# Side-chain swaps in a minibinder against a Pontibacter STAS/SEC14 protein

The target is a STAS/SEC14 domain-containing protein from Pontibacter.

Target sequence: MKKELRNCDDEVYFTVETDAQNGWIRGCWYGIVPIEQIKSASLLYVDCLQRSPYTKILSDIRYLKSSFLDANDWLERVCLAPAVQAGLTSFAYLIPEDFTDKLAVEDFCRRAQGSFRVHIYDNEDDAVEWLKGCK

Starting minibinder: GKKKEKEEEIARLMRELFDAFDAFMDRIFDKLEELEENGGGGSFEDDEEVQKMFDDFEEEFEKRYEKIEKKAQ

Predicted complex (target, then binder):
Amino acid sequence: MKKELRNCDDEVYFTVETDAQNGWIRGCWYGIVPIEQIKSASLLYVDCLQRSPYTKILSDIRYLKSSFLDANDWLERVCLAPAVQAGLTSFAYLIPEDFTDKLAVEDFCRRAQGSFRVHIYDNEDDAVEWLKGCK
Amino acid sequence: GKKKEKEEEIARLMRELFDAFDAFMDRIFDKLEELEENGGGGSFEDDEEVQKMFDDFEEEFEKRYEKIEKKAQ
Repeated sequence: MKKELRNCDDEVYFTVETDAQNGWIRGCWYGIVPIEQIKSASLLYVDCLQRSPYTKILSDIRYLKSSFLDANDWLERVCLAPAVQAGLTSFAYLIPEDFTDKLAVEDFCRRAQGSFRVHIYDNEDDAVEWLKGCK
Repeated sequence: GKKKEKEEEIARLMRELFDAFDAFMDRIFDKLEELEENGGGGSFEDDEEVQKMFDDFEEEFEKRYEKIEKKAQ
């Protein structure tokens, strides 16, 4: 399964695909993404969880150029319960080395406590190693 | 018992919440597919119908979730 979302300039801002070899869902974010687009992309994560046997997400925000802090309340109130119902247990953020929006990621981690595990990595190998070790 | 009845009612309300969520997702992704088939690189999020679908659903979802929270107290 592989899907993408495009903005009004026909640029891809989010892709999601199942990684059958590793056994998880990989999402990739690109550019400046307003809150409405974050909502659509997050629903697509839940849809992908519902349609696959996978319970793990690798969320690659290395190319995201905007904060998602303002979306976290909506994500917590609307998406967390359906995501857990769909089987989500482990969520890894893959951030750039020069990441400046730590507030959004840390706030999401705090809100997700008790629902599923959220870890943050600045290199892909560490994120992959952690997800592979999750049961 | 009263605790068992409360837990069963909460479970019923949660099932209704997830059914509403699934119906909303079906409608949103049907709209996305429709926009793609019409050759549109058009803005999904700028569509007035899509905006109303999100607004209506968010209001419904919040009401349902608040009812569950009150019952859980």

Every structure here is computed, and every verdict on binding comes from a predicted score for the interface rather than from a measurement.

Mutant 1. Phe18Ile changes a residue in the binder's first helix that rests on the target's Ala81, Pro82 and Gln85. The mutant ranks level with the starting design, which remains the baseline. Isoleucine meets the same residues, suggesting that this patch accepts a nonpolar side chain with or without a ring.

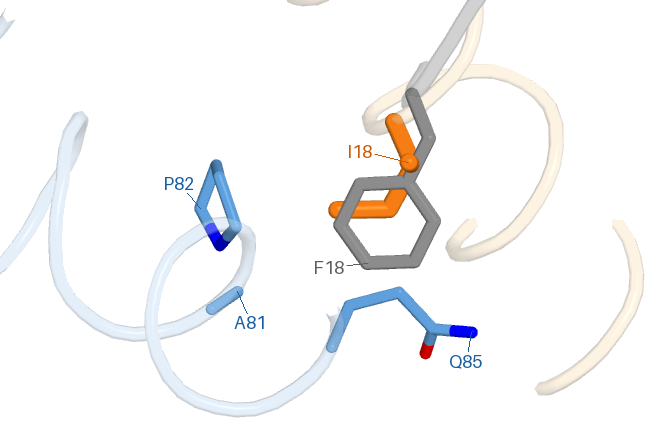
Phe18Ile beside target Ala81, Pro82 and Gln85, with the old side chain in gray, the new one in orange and target residues in blue. Dashes in these pictures mark polar contacts in a single prediction; the text follows the consensus of the predictions, so the two can differ.

Mutant 2. Phe29Tyr+Phe61Tyr adds a hydroxyl to a ring in each binder helix. Phe29 lies against target Leu43, Leu44 and Asp47, and Phe61 against target Arg77 and Val78. The modelled interface deteriorates. Tyr29 keeps only Asp47, while Tyr61 touches Val78 and hydrogen-bonds to its backbone. Lost packing on the target's leucines may outweigh the new bond, though either swap could be responsible.

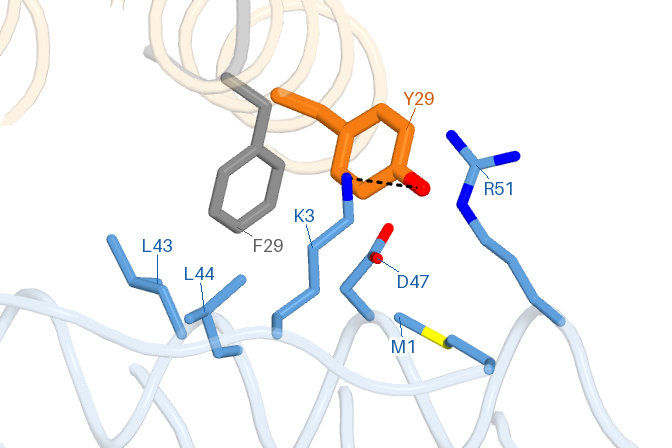
Phe29Tyr with nearby target residues, including Leu43, Leu44 and Asp47.

Mutant 3. Phe18Asn+Leu32Tyr replaces the ring over target Ala81, Pro82 and Gln85, along with a first-helix leucine that grazes target Leu5. Predicted affinity falls sharply, and the binder cannot be placed reliably. A small polar amide probably suits the alanine and proline poorly, but the bulkier Tyr32 may also contribute.

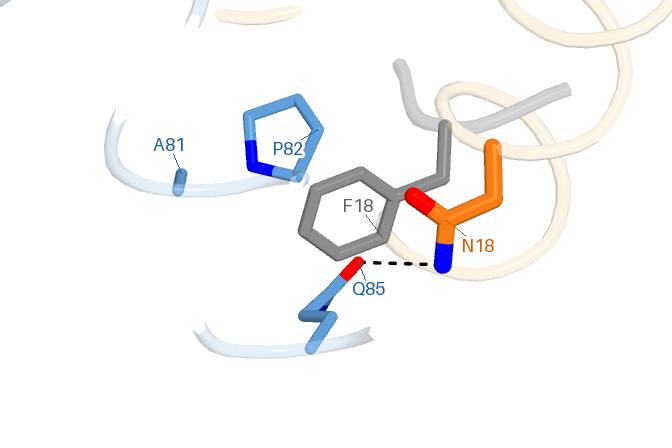
Phe18Asn with target Ala81, Pro82 and Gln85.

Mutant 4. Glu62Asp shortens an acid in the second helix that forms a salt bridge with target Arg77. The score is essentially unchanged, and Glu62 stays. Aspartate makes the same bridge, perhaps because the long, flexible arginine can make up the distance.

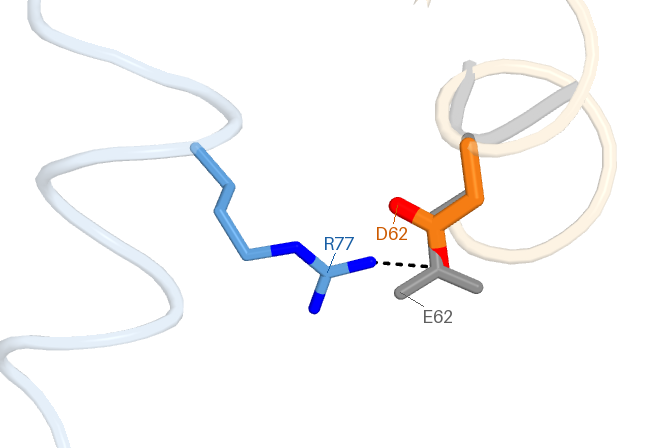
Glu62Asp next to target Arg77.

Mutant 5. Asp22Lys+Met25Phe alters the middle of the first helix, where Asp22 hydrogen-bonds to target Gln50 and Met25 sits against target Leu43, Val46 and Asp47. This pair ranks far worse, with no dependable bound structure. Reversing the charge may disturb the hydrogen bond, and a rigid ring may not fit where methionine can bend.

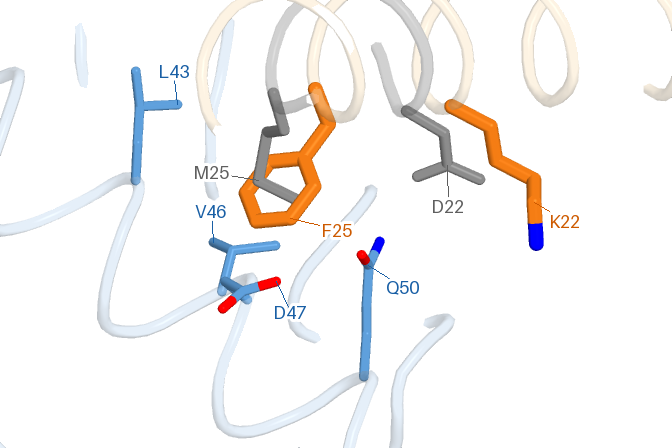
Asp22Lys+Met25Phe with target Leu43, Val46, Asp47 and Gln50.

Mutant 6. Phe29Met puts a flexible chain in place of the ring on target Leu43, Leu44 and Asp47. Predicted affinity rises, and this mutant becomes the baseline. Met29 keeps those partners. Elsewhere, binder Ser43 reaches target Asn7 and binder Phe57 reaches target Val78, while binder Met25 leaves Asp47. The same gains appear in mutants 1 and 2 without benefit, so a likelier explanation is that methionine adapts better to this surface.

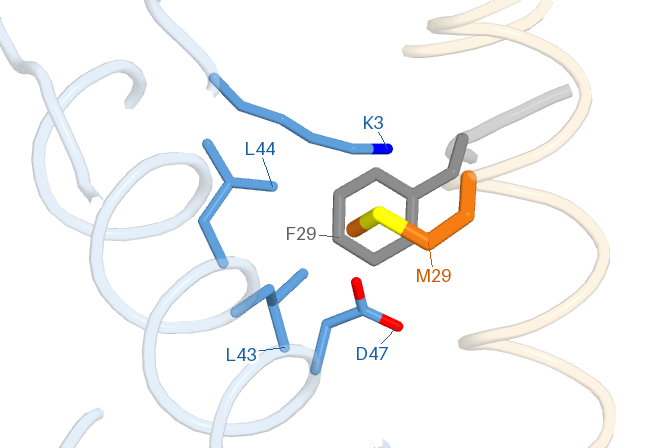
Phe29Met among target Lys3, Leu43, Leu44 and Asp47.

Mutant 7. Glu45Trp lies in the loop between the binder's helices. In the baseline, the glutamate hydrogen-bonds to target Tyr13 and Ser40 and leans on target Glu36, Gln37 and Ser40. The mutant is inferior by the score. Tryptophan preserves the packing but loses the hydrogen bonds, and binder Ser43 parts from target Asn7. Added bulk seems a poor substitute for a carboxylate that accepts bonds from the target's hydroxyls.

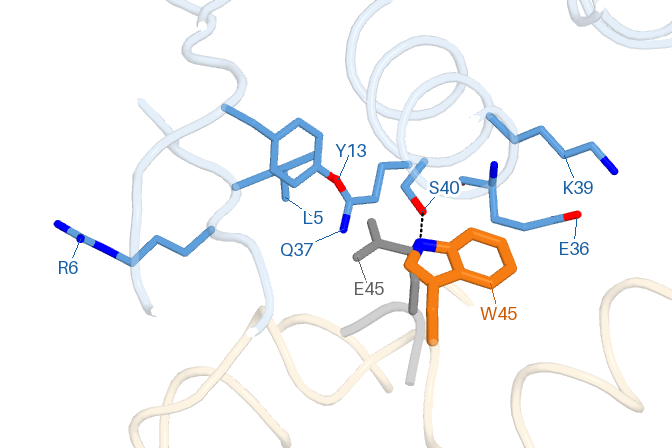
Glu45Trp with surrounding target residues, including Tyr13, Glu36, Gln37 and Ser40.

Mutant 8. Phe21Thr+Met25Trp shrinks one first-helix side chain and enlarges another a turn away. Both original residues touch target Leu43 and Val46, and Phe21 also meets target Pro82. The modelled interface deteriorates severely, leaving no trustworthy placement. Threonine could leave a hydrophobic gap while tryptophan crowds its own site, but the effects cannot be separated.

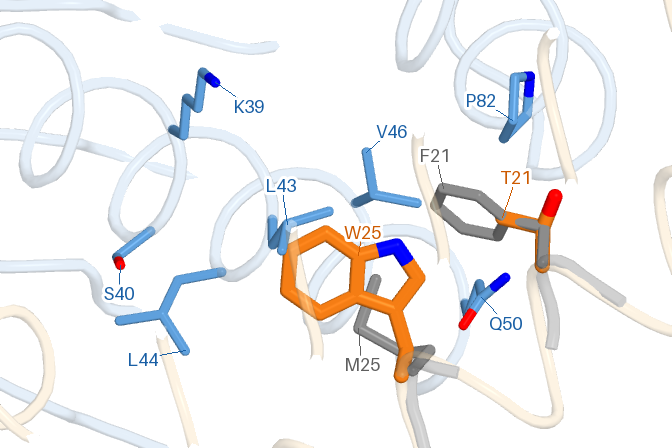
Phe21Thr+Met25Trp overlaid on the baseline's pose, near target Leu43, Val46 and Pro82.

Mutant 9. Met25Tyr changes only the methionine on target Leu43 and Val46. Predicted affinity falls steeply, and the binder's position becomes uncertain. An aromatic swap here is thus enough to do the damage alone. That supports the idea that rings fit this site badly, which could also account for mutants 5 and 8.

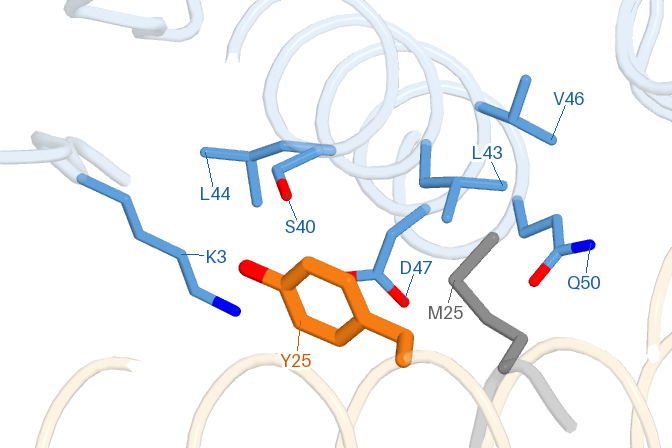
Met25Tyr with target residues including Leu43, Val46, Asp47 and Gln50.

Mutant 10. Phe18Asn+Met25Phe removes the ring from target Ala81, Pro82 and Gln85 and introduces one where methionine meets target Leu43 and Val46. The result is far inferior by the score. The binder docks differently: Asn18 touches target His119 and bonds to the backbone of Ile120, while Phe25 lies along target Gln113 to Arg117, with a backbone hydrogen bond to Gln113. These new contacts probably reflect the loss of the original fit more than a useful alternative site.

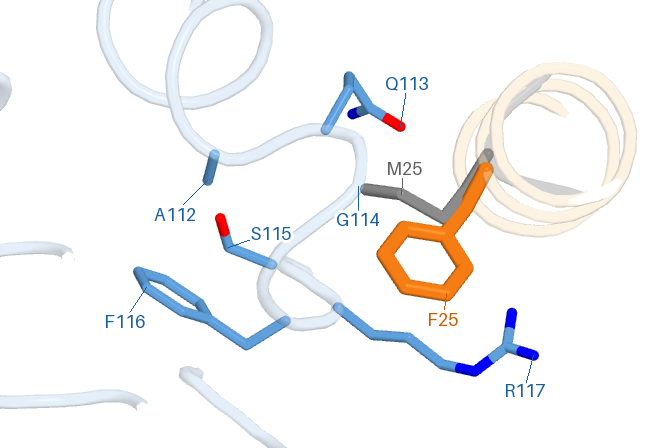
Met25Phe near target Ala112 to Arg117, with the baseline binder overlaid on the mutant's pose.

Mutant 11. Met25Leu offers a branched aliphatic side chain where methionine contacts target Leu43 and Val46. The modelled interface improves, and the swap joins Phe29Met in the baseline. Leu25 holds those contacts and adds target Asp47. Leucine plausibly fills the space with less flexibility to lose than methionine and without the bulk of a ring.

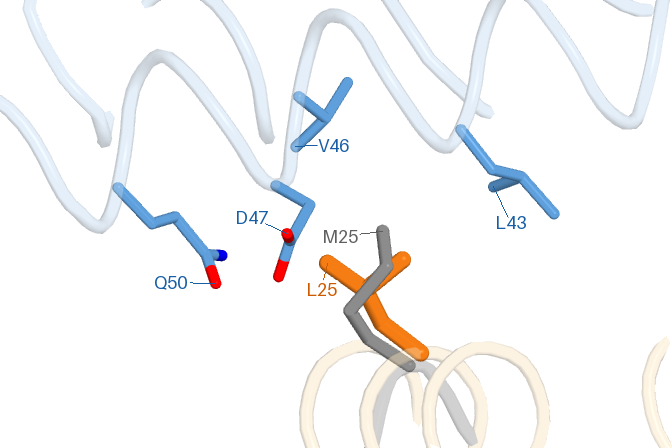
Met25Leu beside target Leu43, Val46, Asp47 and Gln50.

Mutant 12. Phe44Leu+Glu66Ala trims a loop residue resting on target Ser40 and a second-helix acid with no lasting target contact. The mutant ranks better, so both swaps are carried forward. The binder's new Leu44 only brushes target Arg6 and Ser40, Ala66 has no steady partner, and binder Glu45 loses its packing on Ser40 while keeping the hydrogen bond. The contacts do not explain the gain, and neither swap can be credited alone.

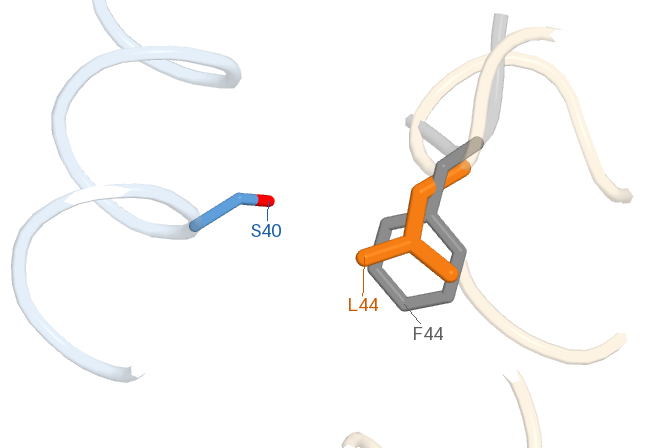
Phe44Leu next to target Ser40.

Mutant 13. Ser43Met+Glu45Arg changes the loop, where Ser43 touches target Asn7 and Cys8, and Glu45 bonds to target Tyr13 and Ser40 while lying against Glu36 and Gln37. There is a large fall in predicted affinity. Met43 retains the serine's contacts, but Arg45 merely skims Gln37. As with tryptophan, the missing hydrogen bonds at position 45 are the likely cause, although a cost from Met43 cannot be excluded.

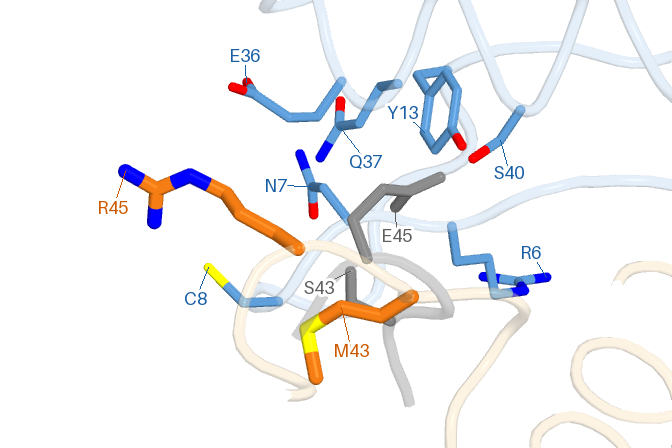
Ser43Met+Glu45Arg with target residues including Asn7, Cys8, Tyr13, Gln37 and Ser40.

Mutant 14. Phe61Leu takes away the second-helix ring lying on target Arg77 and Val78. The ranking hardly moves, and the baseline stands. Leu61 touches only Val78. Among other shifts, binder Glu62 loses its bridge to Arg77, while binder Glu58 gains packing on target Trp74. Losses and gains may roughly cancel, so the ring appears dispensable.

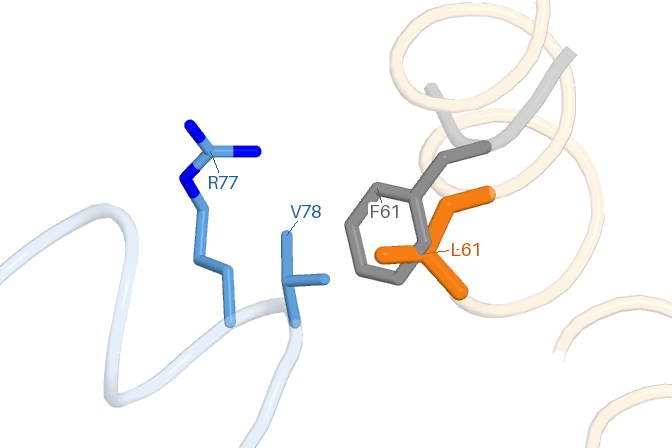
Phe61Leu with target Arg77 and Val78.

Mutant 15. Phe18Leu+Phe61His replaces the phenylalanine on target Ala81, Pro82 and Gln85 and the one on target Arg77 and Val78. The pair is superior by the score and enters the baseline. Both new residues keep the old partners, His61 adds a hydrogen bond to the backbone of Arg77, and binder Glu69 gains a salt bridge to that arginine. Adding polar contacts without giving up packing may be the advantage, though the share of each swap is unknown.

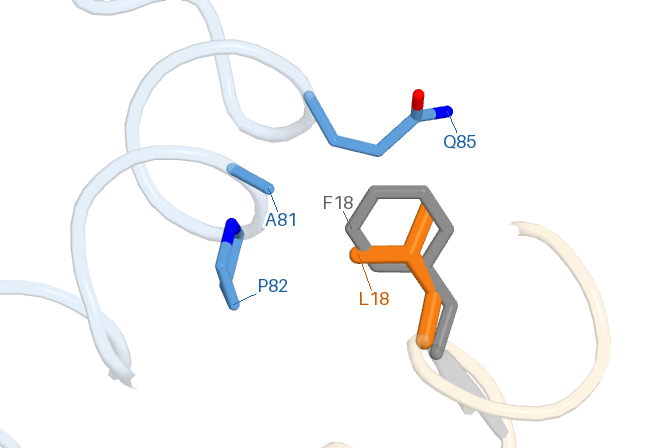
Phe18Leu beside target Ala81, Pro82 and Gln85.

Mutant 16. Leu32Asp+Leu44Met exchanges two binder leucines, the first now seated on target Leu5 and the second in light contact with target Ser40. The mutant ranks much worse and yields no convincing complex. Placing a charge against a nonpolar leucine is a plausible cause, since it takes water away from the carboxylate, but the loop swap may matter too.

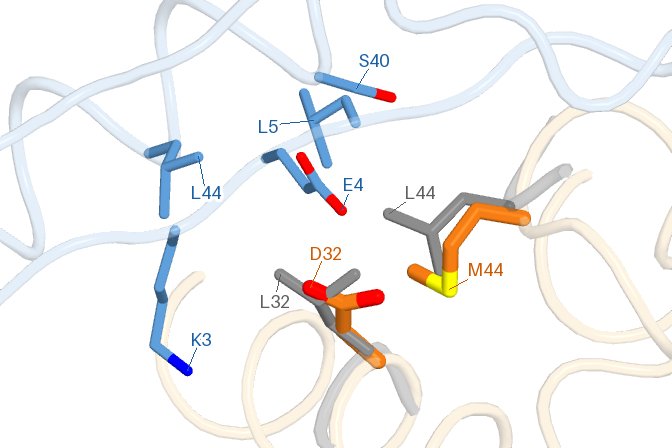
Leu32Asp+Leu44Met overlaid on the baseline's pose, near target Lys3, Leu5, Ser40 and Leu44.

Mutant 17. Arg15Lys+Glu58Asp conserves both charges. Arg15, in the first helix, has no regular target partner, whereas Glu58, in the second, forms a salt bridge with target Lys39 and a hydrogen bond with target Trp74. Predicted affinity holds about steady, and neither swap is kept. Asp58 makes the same bonds, and binder Phe54 gains contact with Trp74. The acidic group seems to matter more than the chain's length.

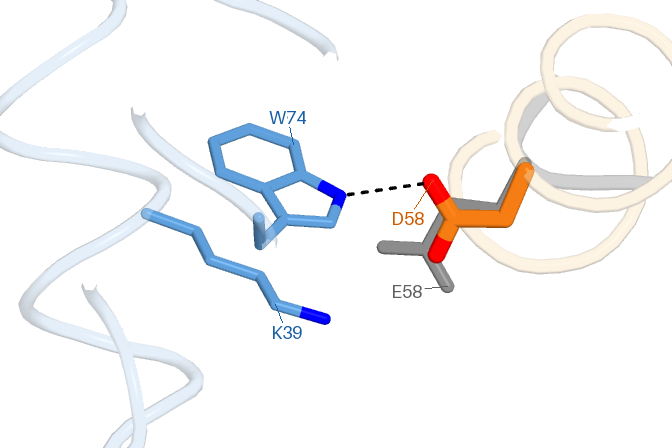
Glu58Asp with target Lys39 and Trp74.

Mutant 18. Ile28Leu moves the branch point of a first-helix side chain touching target Leu43. The mutant scores much like the baseline, which keeps Ile28. Leu28 meets the same target leucine, although binder His61 loses its packing on target Arg77. Either isomer apparently supplies enough nonpolar surface here.

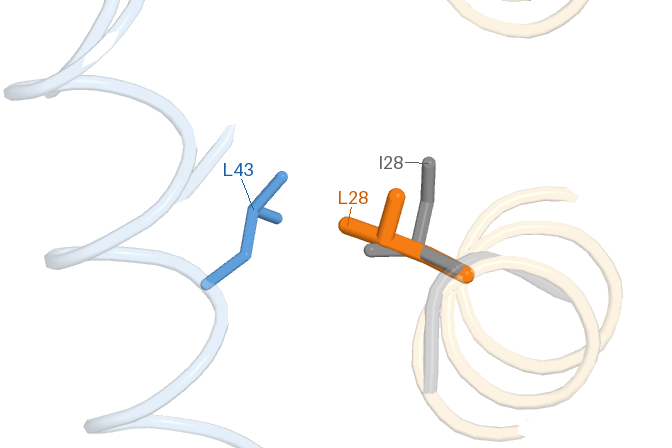
Ile28Leu next to target Leu43.

The best design overall is mutant 15, which carries Phe18Leu+Met25Leu+Phe29Met+Phe44Leu+Phe61His+Glu66Ala. It ranks far better than the starting design, and its interface is predicted with confidence.

Final sequence: GKKKEKEEEIARLMRELLDAFDAFLDRIMDKLEELEENGGGGSLEDDEEVQKMFDDFEEEHEKRYAKIEKKAQ

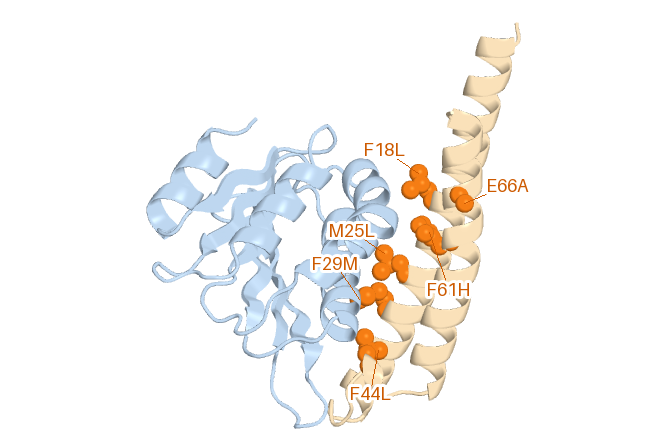
The final complex, with the target in pale blue, the binder in pale orange and side chains that differ from the start as orange spheres.

The predictions favor a first helix with a nonpolar face. Binder Phe21, Phe24, Leu25 and Ile28 gather around target Leu43, while binder Met29 covers target Leu44 and binder Leu32 covers target Leu5. Leucine is the preferred residue among those tried at position 25, and methionine at 29. Position 18, over target Ala81 and Pro82, accepts phenylalanine, isoleucine or leucine.

Elsewhere, the models favor packing combined with well-placed polar groups. In the loop, binder Glu45 bonds to target Tyr13 and Ser40. In the second helix, Phe54 and Phe57 extend the nonpolar face, and an acid of either length serves at position 58 for target Lys39 and Trp74, and at 62 for target Arg77. Binder His61, Tyr65 and Glu69 also surround that arginine.

The predictions argue against aromatic rings at binder position 25 and against trading the hydrogen bonds of Glu45 for bulk or positive charge. With less certainty, because these swaps come only in pairs, they also discourage small polar residues at 18 and 21, lysine at 22, tyrosine at 29, and aspartate or tyrosine at 32.